# A Minibinder at the Helical Surface of a Paenibacillus VOC Protein

The surface that this minibinder covers is mainly the exposed side of one helix in a VOC domain-containing protein from Paenibacillus. Acidic side chains mark one end of the helix, small serines occupy its middle, and a cysteine, a leucine and a histidine lie toward the other end. A strand and the tip of another helix border the patch.

Target sequence: MAQKLTGQFGIMLRVRDLEQASSWYCLHLGFTLGPHDFHDFAELHINGRNVLHLLKSDGSTPMTEPNFGLYVNDAESLHKSLKESGVKVTDMIRRSDHAEFFVTDPDGNTLGLTQWF

Starting binder, 92 residues: MSEEEFKARVRERGLELYAKYADSEIGTYPVALVLLYVTNGDMGVVRMSDEELEAFVAEKAKRKEPSEEELRKGFEAARELRDYVRELLAAS

The binder's second helix lies along this surface, with A32, L35 and L36 over the stretch from target S22 to L27. From its first helix, R11 hydrogen-bonds to the target backbone, while L15 and Y18 rest against target L27. Its fourth helix supplies salt bridges, from K60 to target E19 and from R63 to target D17.

All structures here are models, and the effects on binding are computed estimates that no experiment has tested. Each mutant is made from the working design, the best one so far, and compared with it.

## The rim and the central helix

The first mutant, A19->H with K60->R, is predicted to leave binding about the same. Binder H19 reaches target S85 and hydrogen-bonds to it, where alanine has no steady contact. Binder R60 keeps the salt bridge to target E19 and also leans against that side chain. The added contacts bring no clear benefit, perhaps because polar groups at the rim are served almost as well by water. The starting binder remains the working design.

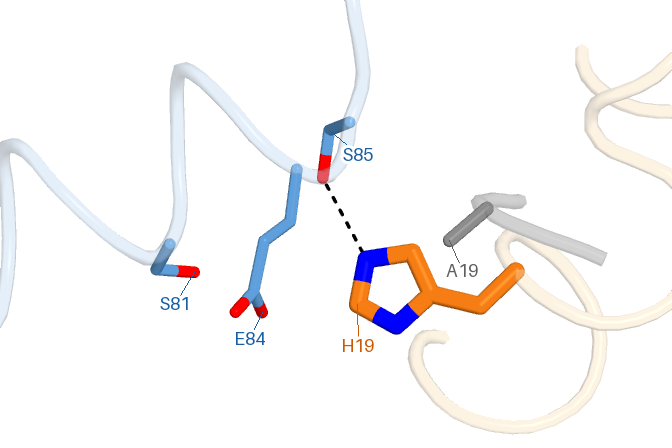
A19->H beside target S81, E84 and S85, with the old side chain in gray, the new one in orange and target residues in blue. Dashes in these pictures mark polar contacts in a single prediction; the text counts only contacts that most of the models share.

Pairing A19->V with L33->A is predicted to weaken binding greatly. The binder no longer has a reliable placement on the target, so its new contacts cannot be read. In the working design, binder L33 lies against target E19, and alanine would have less reach. That loss is a plausible cause, although the pair does not separate it from the valine's effect. Neither replacement is kept.

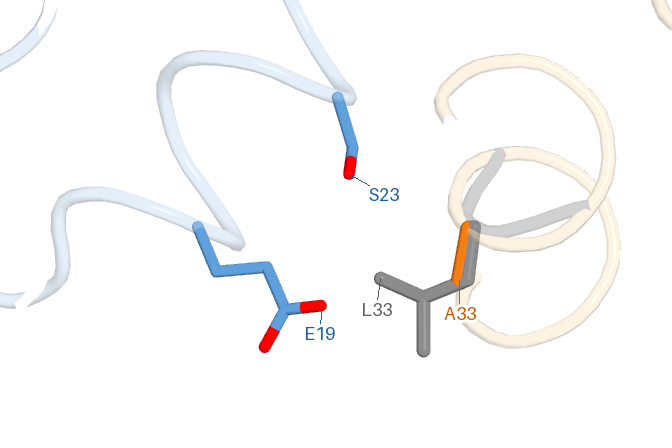
Binder L33->A, shown with target E19 and S23.

A large loss of binding is also predicted for L36->W with N40->I, and the pair is dropped. Binder L36 normally fits among target S22, S23, C26 and L33, between helix and strand, and binder N40 also meets target L33. The mutant yields no trustworthy bound arrangement. Tryptophan may be too bulky for this space, though the isoleucine could share the blame.

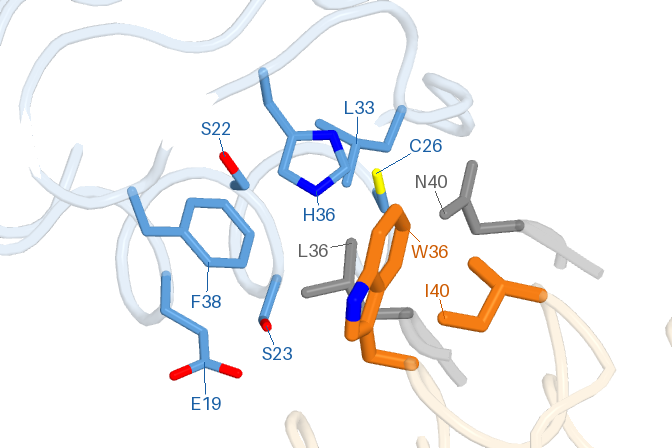
L36->W and N40->I among target S22, S23, C26, L33, H36 and F38.

On its own, L36->R is predicted to weaken binding severely. Again the binder's position becomes uncertain. Arginine would bring a charge to where leucine meets the nonpolar side chains of target C26 and L33, and stripping water from that charge is probably costly. Leucine stays.

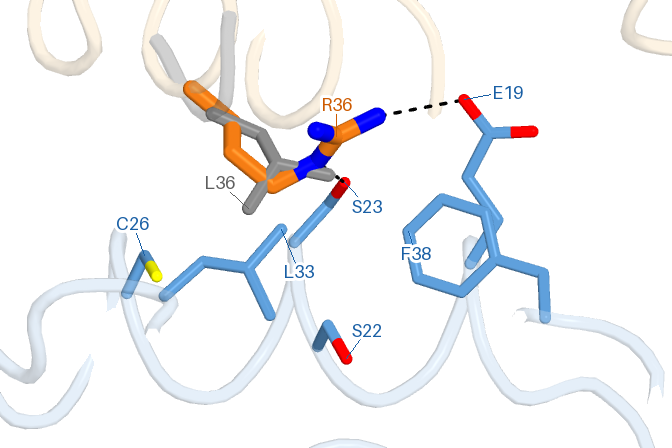
L36->R with target E19, S22, S23, C26, L33 and F38.

With K7->E, predicted binding is essentially unchanged. Binder K7, on the first helix, only grazes target T32, and glutamate finds no lasting partner. Tolerance of a full charge reversal suggests that this position lies outside the functional interface. The replacement is not carried forward.

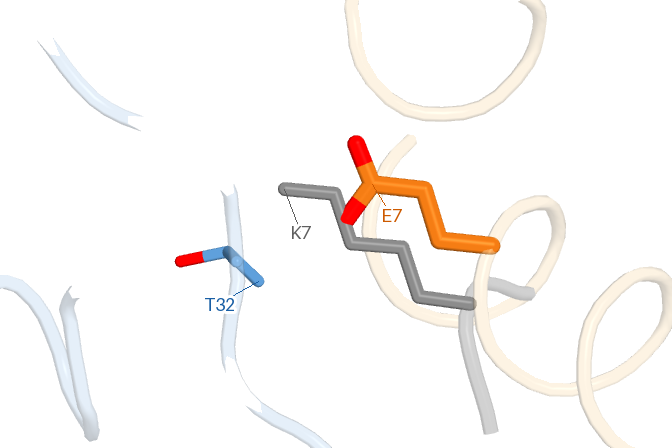
K7->E near target T32.

The replacement L36->G is predicted to weaken binding sharply and is discarded. No dependable complex emerges. Glycine removes the side chain that spans the target's helix and strand, and it may also loosen the binder's own helix. Together with the arginine mutant, this suggests that position 36 needs a nonpolar side chain to fill the space.

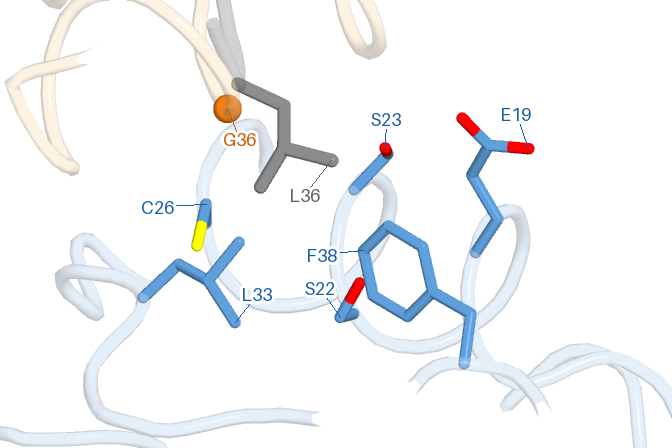
L36->G facing target E19, S22, S23, C26, L33 and F38.

## Along the binder's second helix and behind it

Removing a hydroxyl through Y37->F is predicted to weaken binding. Binder Y37 hydrogen-bonds to target E19, whereas phenylalanine only brushes target E19 and F38. A likely reading is that a large, wholly nonpolar ring is a poor neighbor for a carboxylate, since it hinders access to water and offers no hydrogen bond in return. The working design keeps tyrosine.

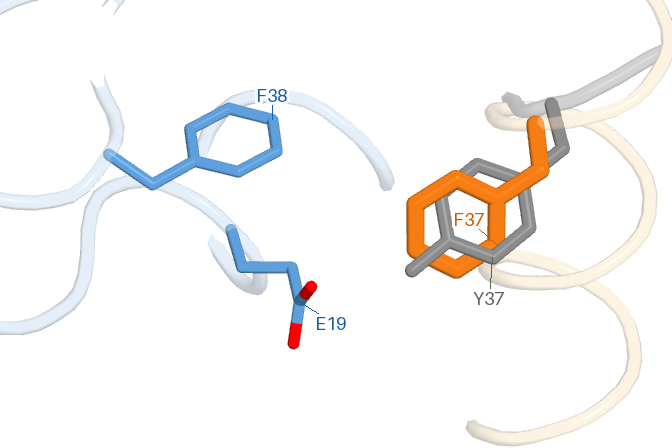
Y37->F beside target E19 and F38.

The mutant A32->P is predicted to strengthen binding, and it becomes the working design. Proline rests on target S23 and L27 just as alanine does, while binder Y37 now lies against target E19 as well as hydrogen-bonding to it. Position 32 is near the start of the second helix, where proline is more easily accommodated. Its ring may subtly adjust the fit in this sequence, but the contacts do not establish a cause.

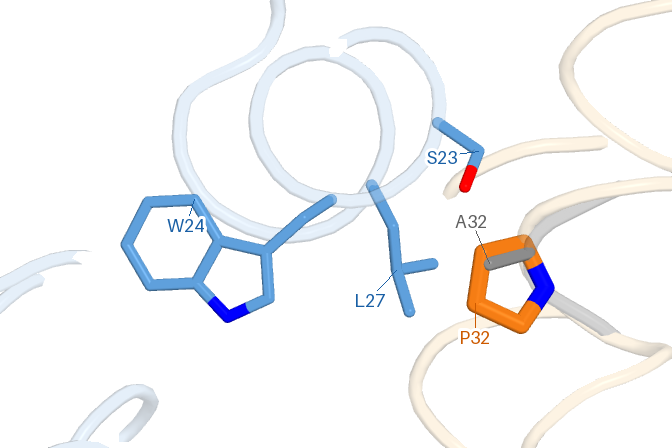
A32->P against target S23, W24 and L27.

One position along, L33->P is predicted to weaken binding greatly. Binder residue 33 loses its contact with target E19 and is left just skimming target S23. Proline also lacks the backbone hydrogen that a helix uses, so a second one directly after binder P32 may distort the main contact helix. The mutant is set aside.

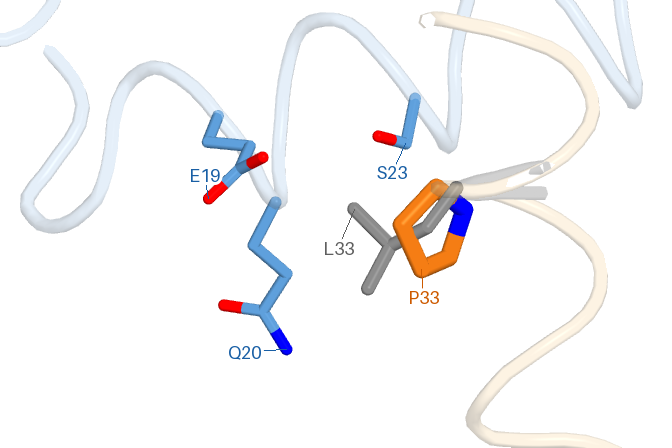
Binder L33->P with target E19, Q20 and S23.

Weaker binding is predicted for Y84->W, in the binder's fifth helix. Neither ring makes steady contact with the target, and the only interface change is a new contact between binder L35 and target C26. The contacts do not explain the loss, which might arise within the binder's own fold. Tyrosine is retained.

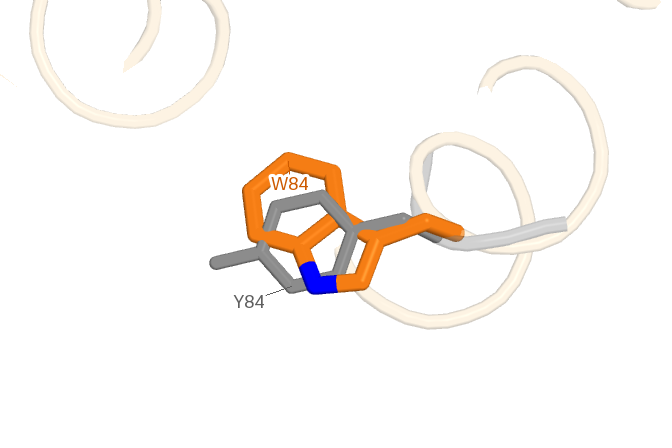
Binder Y84->W, with no target residue close enough to be drawn.

Together, L33->M and N40->P are predicted to weaken binding by a wide margin. Binder M33 keeps the contact with target E19 and extends to target Q20, while P40 gives up asparagine's faint contact with target L33 and H36. A proline late in the second helix could disrupt the backbone, making it the likelier culprit, but neither replacement is tested alone. Both are dropped.

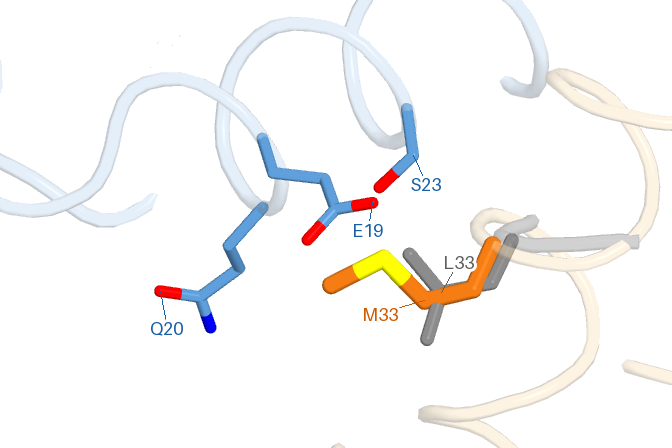
Binder L33->M beside target E19, Q20 and S23.

Predicted binding holds about level when L36->M is combined with Y37->S. Methionine covers much the same ground as leucine, meeting target S22, S23 and L33 and exchanging target F38 for C26, as suits a flexible nonpolar chain of similar size. Serine loses the hydrogen bond to target E19, and binder R11 loses its bond to the backbone of target C26. Either methionine compensates, or a small polar residue at 37 avoids the penalty inferred for phenylalanine. The working design does not change.

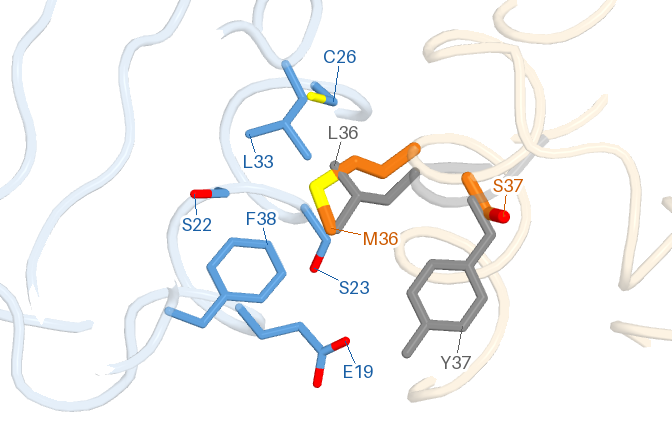
L36->M and Y37->S with target E19, S22, S23, C26, L33 and F38.

## Around target L27

The replacement Y18->L is predicted to weaken binding drastically and is not kept. Binder Y18 spans target L27, H28 and S85, linking the central helix to its neighbor. With leucine there, the binder cannot be placed with any certainty. Nonpolar character alone seems insufficient, and the reach and flat face of the ring probably matter.

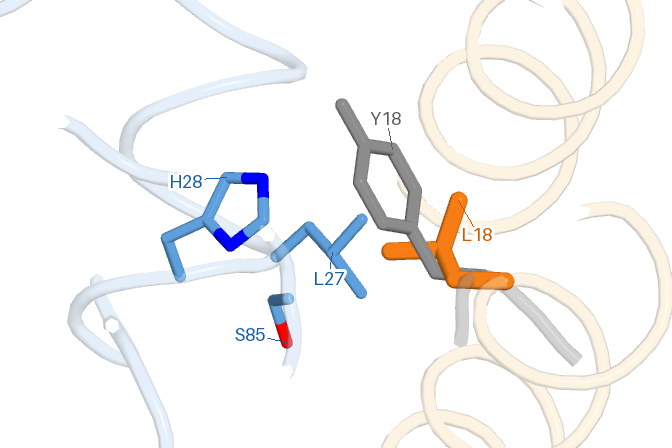
Y18->L among target L27, H28 and S85.

Combining L35->F with Y37->R is predicted to strengthen binding, and both enter the working design. Binder F35 covers target C26 as well as L27, and R37 replaces the neutral hydrogen bond to target E19 with a salt bridge. Their neighbors adjust: binder L15 meets target H28, and binder Y29 gains a backbone hydrogen bond to target Q20. Binder R11 settles against target L27 while losing its contacts with target C26 and G30. Broader nonpolar coverage and charge pairing are both reasonable explanations, and their shares cannot be separated.

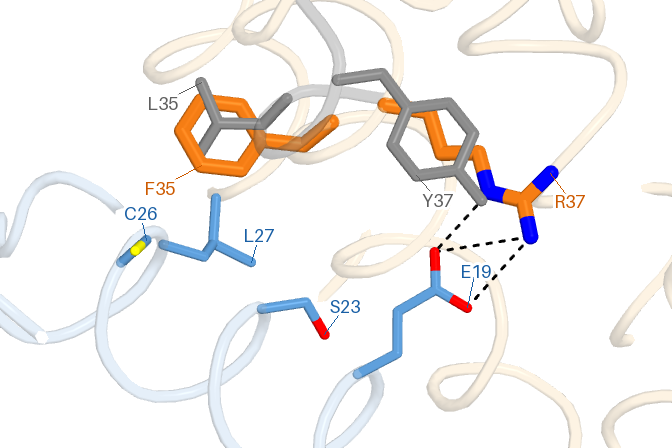
L35->F and Y37->R against target E19, S23, C26 and L27.

In this new setting, the reversal P32->A makes no appreciable difference to predicted binding. Proline here touches target S23, W24 and L27, whereas alanine reaches only S23. The backbone hydrogen bond between binder Y29 and target Q20 disappears, and the one from binder R11 to target C26 returns. Proline's earlier advantage thus appears to depend on its surroundings, possibly because binder F35 now covers the adjoining surface. P32 stays in the working design.

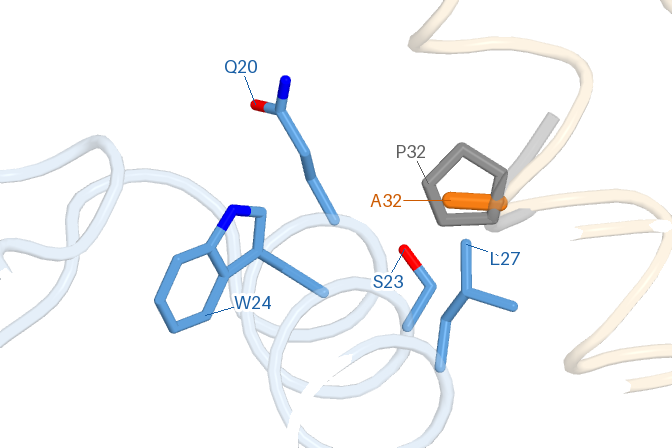
P32->A with target Q20, S23, W24 and L27.

## The edge at target E84 and S85

The mutant carrying L15->T and A19->L is predicted to weaken binding. Binder L19 rests on target E84 and S85, which alanine scarcely reaches, but the shorter T15 loses target H28 and keeps only L27. Binder Y18 also shifts, leaving target L27 and S85 to lie against and hydrogen-bond with target W24, and binder N40 loses target L33. The gains at the edge apparently fail to repay the disturbed packing, which either replacement could cause. Neither is adopted.

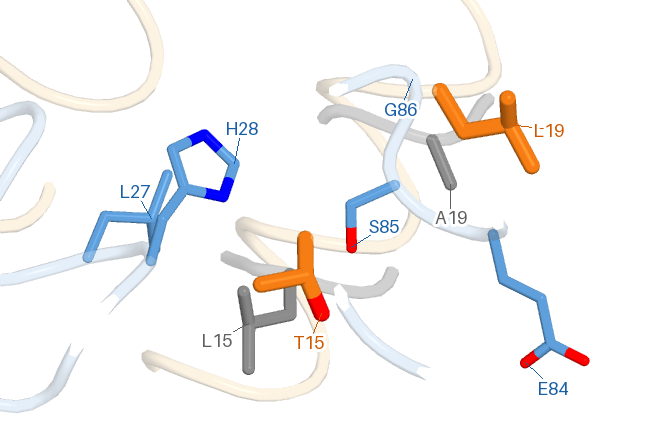
L15->T and A19->L near target L27, H28, E84, S85 and G86.

Stronger binding is predicted for A22->R with V31->I, and this mutant becomes the working design. From the loop after the binder's first helix, alanine only just reaches target S85 and G86. Arginine lies along target E84 and S85 and hydrogen-bonds to the E84 backbone, a suitable partner because carbonyls are often exposed at the end of a helix. Binder residue 31 has only glancing contact with target L27 as either valine or isoleucine. The contacts point toward arginine, but a contribution from isoleucine cannot be excluded.

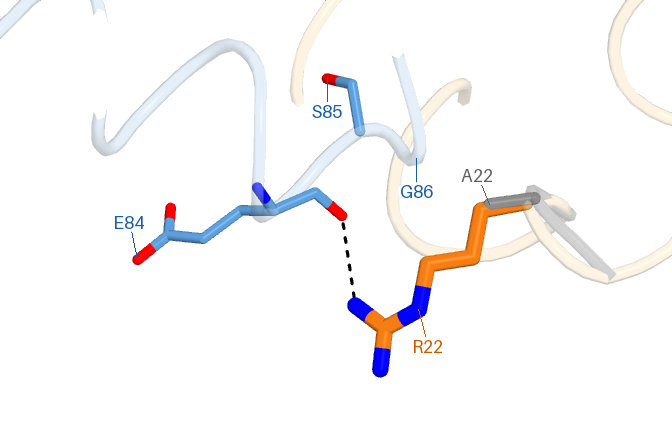
A22->R beside target E84, S85 and G86.

Introducing A19->V with R22->K is predicted to leave binding much as it is. Lysine preserves the hydrogen bond to the target E84 backbone and the contact with target S85. It no longer lies against E84, but binder V19 now does. Elsewhere, binder R11 loses its bond to the backbone of target H28. Either long, positive side chain seems able to serve at 22, at least with valine nearby, and the working design keeps A19 and R22.

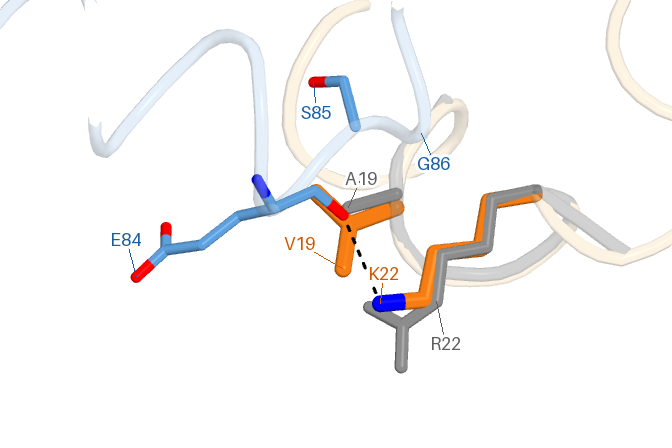
R22->K and A19->V with target E84, S85 and G86.

## The interface as a whole

The best design carries A22->R, V31->I, A32->P, L35->F and Y37->R. It is predicted to bind far more strongly than the starting binder, and its interface is modeled with confidence.

Final sequence: MSEEEFKARVRERGLELYAKYRDSEIGTYPIPLVFLRVTNGDMGVVRMSDEELEAFVAEKAKRKEPSEEELRKGFEAARELRDYVRELLAAS

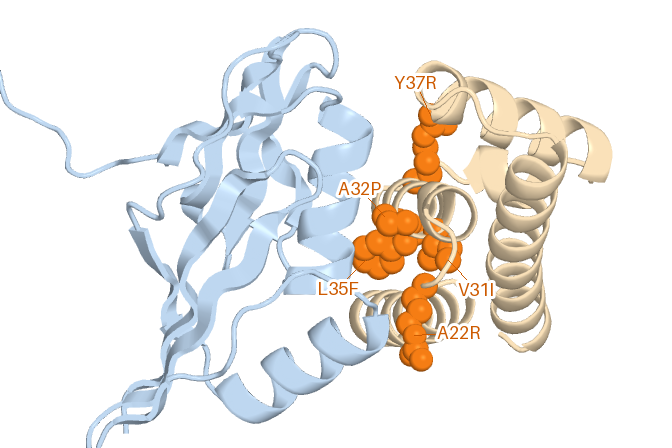
The final complex, with the target in pale blue, the binder in pale orange and the side chains that differ from the start as orange spheres.

At the center, the predictions favor nonpolar coverage of target C26 and L27 and the adjacent serines. Binder L15, Y18, P32 and F35 gather around target L27, with R11 hydrogen-bonding to the backbone alongside. Tyrosine is strongly preferred to leucine at 18, while 32 accepts proline or alanine once F35 and R37 are present. Binder position 36 calls for a medium-sized nonpolar chain, leucine or perhaps methionine, and position 33 fares best as leucine among the mutants tried.

At the ends of the patch, the predictions favor long, positive side chains. Binder R37 and K60 pair with target E19, and arginine or lysine at binder position 22 reaches the backbone of target E84. Such charges need careful placement: binder R63, initially paired with target D17, ends up near the like charge of target K56.

The choices to avoid, by these predictions, are glycine or arginine at binder position 36, leucine at 18, phenylalanine at 37, proline at 33 and, away from the interface, tryptophan at 84. Tryptophan at 36, proline at 40 and shorter side chains at 15 or 33 are also suspect, though each appears only alongside another replacement. The favored binder presents an undistorted second helix with a closely fitted nonpolar center, flanked by side chains long enough to reach the target's carboxylate and exposed backbone.